# Fitting a helical minibinder to the loops of a bacterial cupin

A proline in a surface loop sat at the center of the modelled binding site on this target, a bacterial cupin domain-containing protein. A minibinder of 79 residues approached it with two helices.

Target sequence: MSNIEYLRIFADEEGCSHFETKTVDLATRSYAPPAPSLNASVMESADNSVFLELPIGWFGDWHPTPVRQWLVLMTGTCEFEVGDGEKAIRKAGDIIMLDDLTGNGHQAKVLGDEPVRITAIHFS

Starting binder: MSRRLRNLLDDYAMNMIFYRAVRKRYRKFRRRYYAAKRDPEVSGKRVRDMRRQLRGIKRWRRAFQREARKLRRQIKAAQ

Computed backbone of the complex, before any changes:
């Protein structure tokens, strides 16, 4: 049994955001016959995908998330801060679920000398 | 159509996606708030916290609405 770890950002009942480490389980499936079986998660319908680039020095002051979404980090280094004061640094290859749909949201800033490029996948 | 107009239409479409999501969330949270307000088992503190959060969502919905109006004006000017 394999899984993919991700960081969830969510809002509690009082509107304060927090981090939560979660996993997506992968099971052996016949995804694209006649190709051999591979490990896949359960499928989830998505509304939109979009590519984002946060320039060097970019800073997103406190903002909530308008739609639940995956962020798949492709390049660069980004620091996230949540309402309880915790910070987390995420890099290329890391996956975040933005789920702070109410409250004050989170902060994010680009660290280092490389822009942060992201594939975002939106859910209803 | 011009590149500028195309970009404005794309911006408008994205803004409307977010506006509709936040409006739906506002309506759902408002229903929860009034249900909690009527429920004697819900503390006064909890009701006040929910009211504060509802006001925040309402302001956020209004921000997307203002952006939509701005984009509509820019689209009209670019046509």

All structures and binding outcomes here came from computed models of the complex, and none was measured. Each step altered the best design so far, called the incumbent, and its changes were carried forward only if the variant ranked higher.

## Helix 1 and the proline loop

Step 1 made the change F18Y in helix 1, where the binder's phenylalanine rested against that proline, target P66, along with target V67 and H122. The variant was predicted to bind about as tightly as the incumbent, so F18 stayed. Tyrosine touched the same residues, which suggested that the ring did the work and the hydroxyl added little.

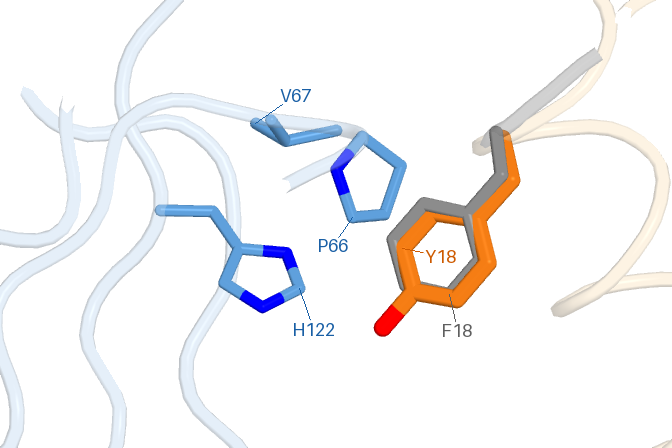
F18Y beside target P66, V67 and H122, with the old side chain in gray, the new one in orange and target residues in blue. Only one of the repeated predictions is pictured each time, with dashes for its possible hydrogen bonds; a bond that most other predictions lack is treated as absent in the text.

Step 2 tried F18Y+V22F, also replacing a binder valine that leaned on target P66. Introducing the pair brought a steep decline in predicted binding, and the binder could no longer be placed reliably. Since F18Y alone had been neutral, V22F was the likely cause, perhaps because a phenyl ring needed more room than the loop allowed.

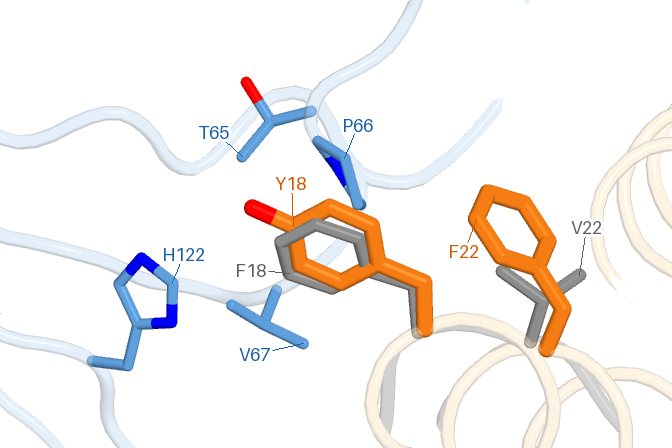
F18Y+V22F with target T65, P66, V67 and H122.

Step 3, F29Y, altered a residue farther along helix 1 that had no consistent contact with the target. The change made predicted binding essentially no different and was not kept. Tyrosine found no partner on the target either.

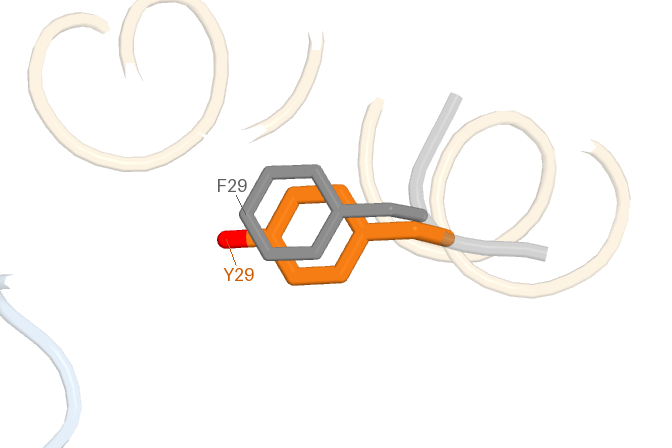
F29Y, with no target residue near enough to be drawn.

Step 4 tested R25M. The binder's arginine had hydrogen-bonded to the backbone of target P66 while lying against target L101 and T102. With R25M on the binder, predicted binding went down relative to the incumbent, and the pose became uncertain. Methionine offered a long, flexible side chain but no hydrogen-bond donor, so losing the link to the backbone was a plausible cause.

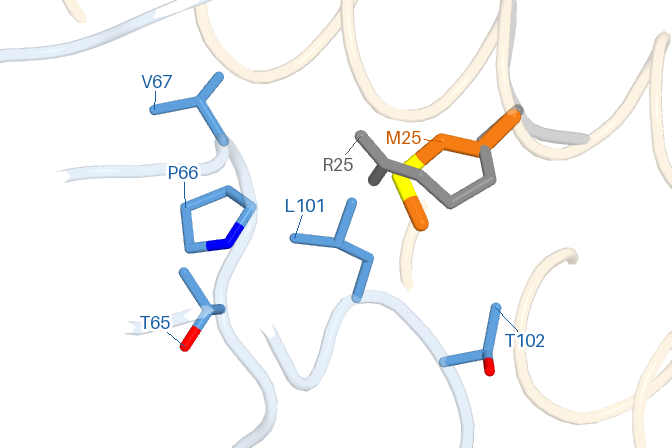
R25M laid onto the earlier design's pose, with target T65, P66, V67, L101 and T102.

## Between the proline loop and the acidic loop

Step 5 changed both helices with F18L+R46L. Binder F18 had covered target P66, V67 and H122, while binder R46 had lain against target E13, forming a salt bridge to its side chain and a hydrogen bond to its backbone. The model suggested that the pair hindered recognition of the target, and it gave no dependable pose. Losing the ring, the charge or both could have been responsible.

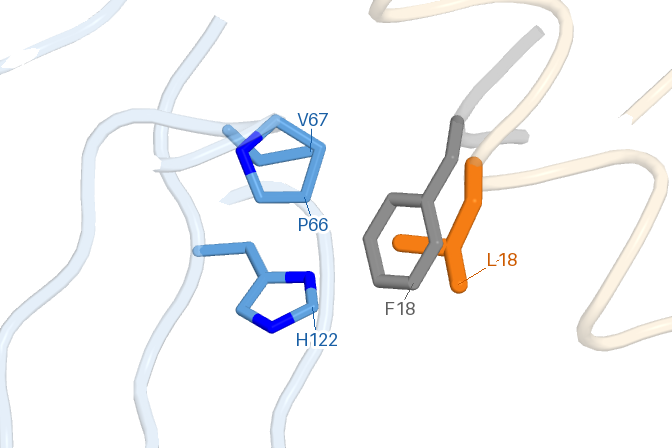
F18L with target P66, V67 and H122.

Step 6, R25P+R46F, replaced the binder arginines that reached the backbones of target P66 and E13. Frankly, the mutant looked like a long step backward in the predictions, with no settled placement. Neither new side chain could supply arginine's hydrogen bonds, and proline may also have distorted helix 1, but these effects could not be separated.

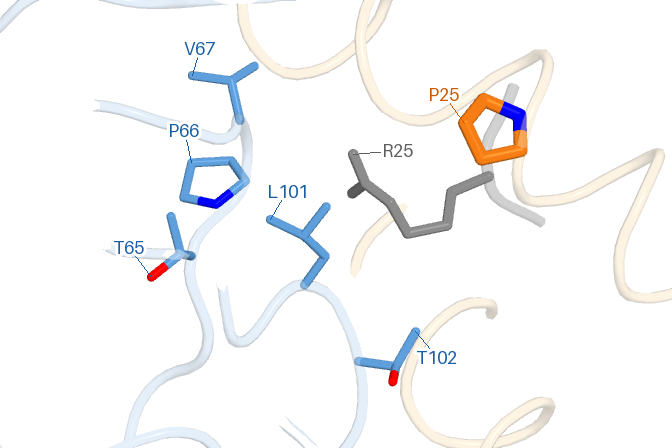
R25P laid onto the earlier design's pose, with target T65, P66, V67, L101 and T102.

Step 7 introduced A21W at a binder alanine that only grazed target P66 and V67. The complex was predicted to hold together far less tightly than the incumbent's, and no trustworthy arrangement emerged. Light contact had not necessarily meant spare room: tryptophan was probably too large to let helix 1 settle against the loop.

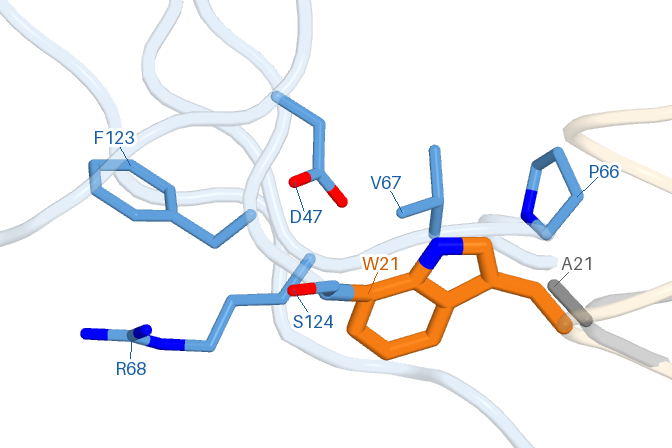
A21W with target D47, P66, V67, R68, F123 and S124.

Step 8 made the change K37R at a binder lysine with no lasting hold on the target. Putting arginine there produced no real shift in predicted binding. The new residue kept the positive charge and likewise stayed out of the interface. The starting design remained the incumbent.

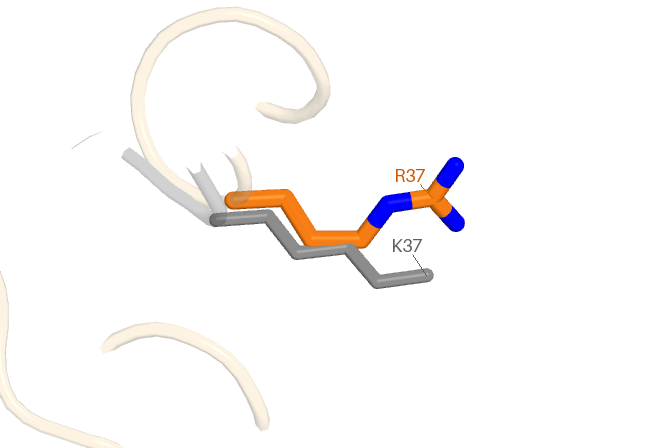
K37R, with no target residue within drawing distance.

## Helix 2 and the proline loop

Step 9 tested W60Q in helix 2, where the binder's tryptophan lay across target P64, T65 and P66. The change made predicted binding weaker and left the binder's position in doubt. Proline rings often stack well against aromatic faces, and a flexible, polar glutamine probably could not replace that surface.

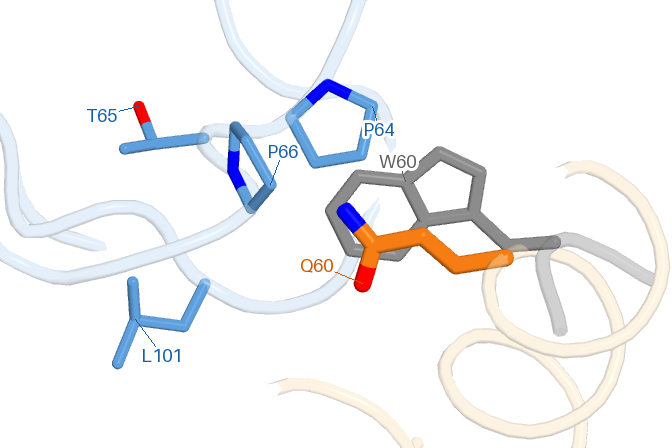
W60Q with target P64, T65, P66 and L101.

Step 10 replaced the same tryptophan, still spanning target P64 to P66, through W60Y. With tyrosine on the binder, predicted binding went up, and this variant became the incumbent. Y60 packed against target P64 and P66 and added a hydrogen bond to the backbone of P64. It appeared to preserve the aromatic face that glutamine had lacked while putting a hydroxyl within reach of a backbone carbonyl.

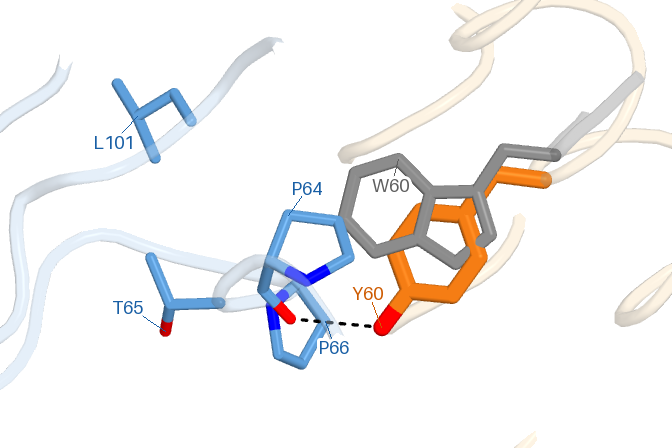
W60Y with target P64, T65, P66 and L101.

Step 11 tried F64Y one helical turn away, where binder F64 just brushed target P66. The model indicated that the change impaired recognition of the target, so F64 stayed. Tyrosine made similarly faint contact, while binder V22 lost its packing against target P66. The hydroxyl, with no new bond to the target, may have nudged the neighboring side chains out of place.

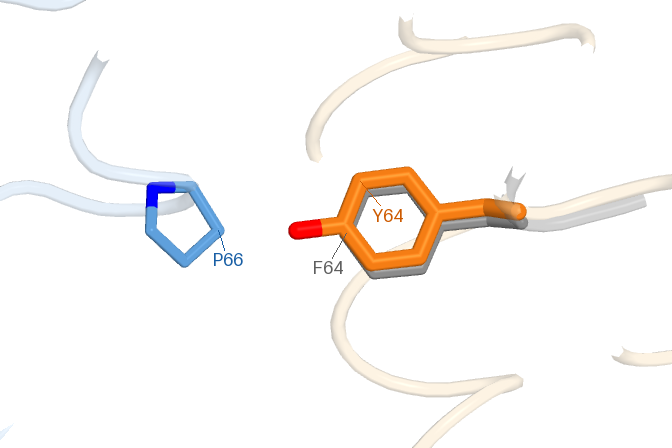
F64Y with target P66.

Step 12, Y60S, removed the binder ring that lay on target P64 and P66 and bonded to the P64 backbone. In the predictions, this mutant looked like a setback. Serine scarcely reached target P64. Elsewhere, binder D49 gained contact with target E14, and binder Q53 gained contact with target E13 and T102 but lost its hydrogen bond to the E13 backbone. A hydroxyl at position 60 apparently needed the ring to carry it to the loop and cover the prolines.

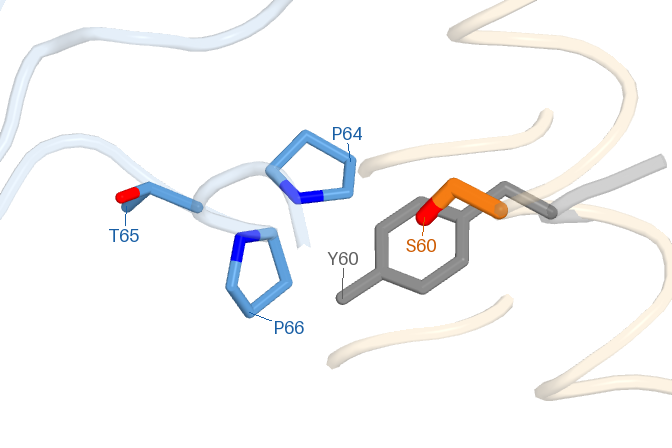
Y60S with target P64, T65 and P66.

## Around target T102 and the glutamate pair

Step 13 combined R25I+K45H. In the incumbent, R25 bonded to the backbone of target P66 and touched target L101, while binder K45 formed a salt bridge with target E14. The variant was predicted to bind much less tightly than the incumbent, and its pose was unresolved. The result agreed with the earlier loss from R25M, although the share due to K45H remained unknown.

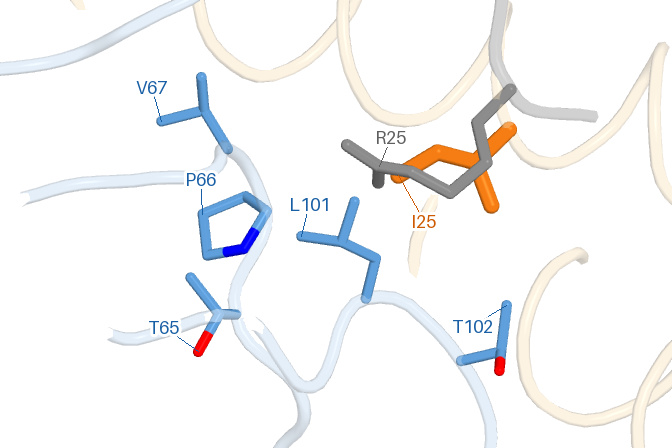
R25I with target T65, P66, V67, L101 and T102.

Step 14 combined I57L+R61A. Binder I57 had rested on target T102, and binder R61 had no regular partner on the target. Introducing both gave an improvement in predicted binding, and they joined W60Y in the incumbent. L57 still touched target T102, A61 made no consistent contact, and binder D49 now packed against target E14. These contacts did not clearly explain the gain. Leucine and alanine both suit helices, but neither change was tested alone, so the credit belonged to the pair.

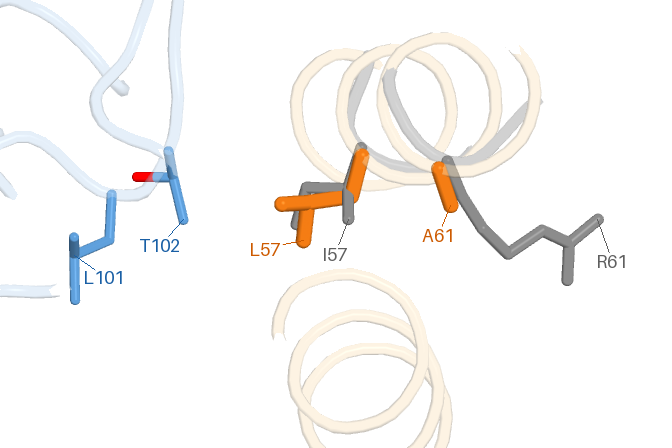
I57L+R61A with target L101 and T102.

Step 15 made the change D49N, at a binder aspartate that lay against the similarly charged target E14. It made predicted binding stronger and was carried forward. Asparagine kept the packing and hydrogen-bonded to both the side chain and the backbone of target E14. A neutral amide of nearly the same size probably relieved the repulsion while supplying a donor. Binder K45 lost its salt bridge to target E14, a cost that the new arrangement seemed to outweigh.

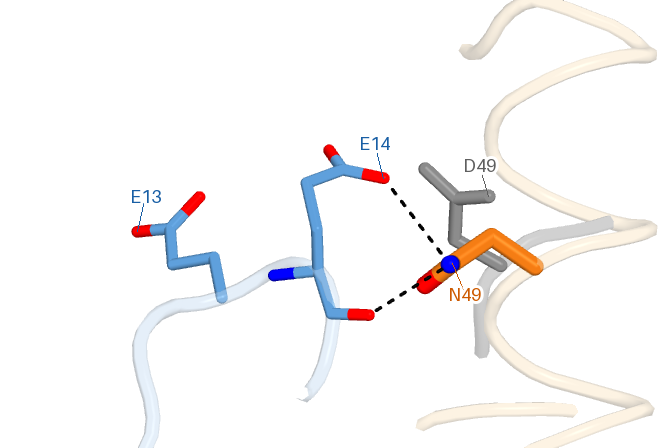
D49N with target E13 and E14.

## The early turns of helix 1

Step 16 tested Y12H, at a binder tyrosine without a persistent target contact. With histidine there, predicted binding was about level with the incumbent's, and Y12 was retained. Histidine did not engage the target either, which probably accounted for the lack of effect.

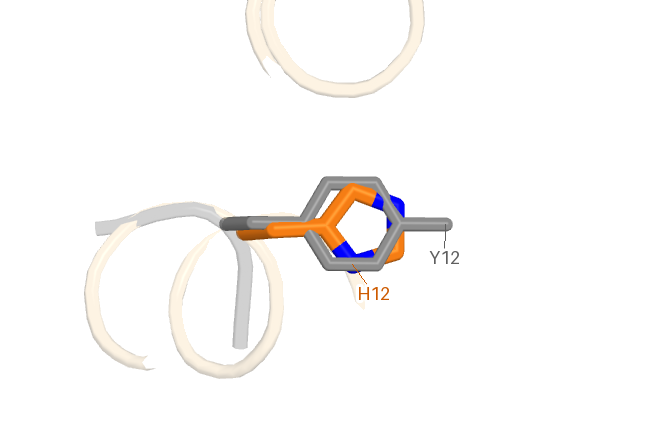
Y12H, with no target residue close enough to appear.

## The whole interface

The best design carried D49N+I57L+W60Y+R61A. It ranked far above the starting binder in the predictions, and its interface was modelled with confidence.

Final binder: MSRRLRNLLDDYAMNMIFYRAVRKRYRKFRRRYYAAKRDPEVSGKRVRNMRRQLRGLKRYARAFQREARKLRRQIKAAQ

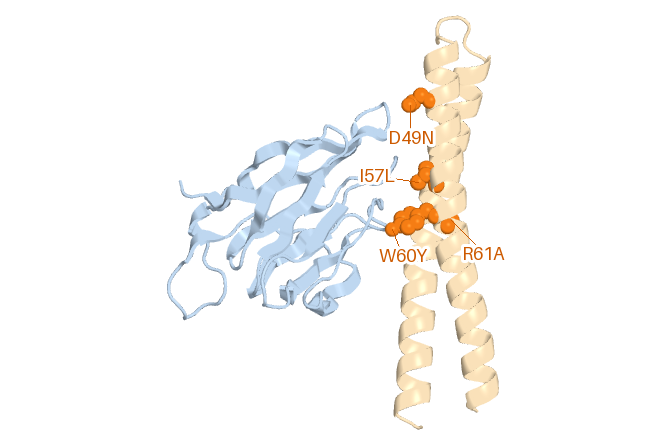
The final complex, with the target in pale blue, the binder in pale orange and the side chains changed by D49N+I57L+W60Y+R61A as orange spheres.

The predictions favored a binder that surrounded target P66 with closely fitted side chains, here F18, V22, Y60 and F64. Position 18 accepted either phenylalanine or tyrosine, whereas position 64 did better with phenylalanine. At position 60, tyrosine was the best residue tried, offering both a ring for the prolines and a donor for the target backbone. Arginine was preferred at binder position 25, where it also reached that backbone, and every variant without it fared worse.

At target E13 and E14, the favored design presented positive or neutral hydrogen-bond donors. Binder R46 bonded to the E13 backbone and ended up forming a salt bridge with E14, while binder N49 bonded to the side chain and backbone of E14. Binder Q53 linked the E13 backbone to target T102, against which binder L57 packed. Of these positions, only 49 was tested by a single change.

The predictions argued against bulky rings at binder position 21 and probably 22, nonaromatic polar residues at 60, and a negative charge at 49. Conservative swaps away from the interface gained nothing. What the models favored was snug aromatic packing on the proline loop, hydrogen bonds to exposed backbone, and an amide in place of an acid beside the glutamates.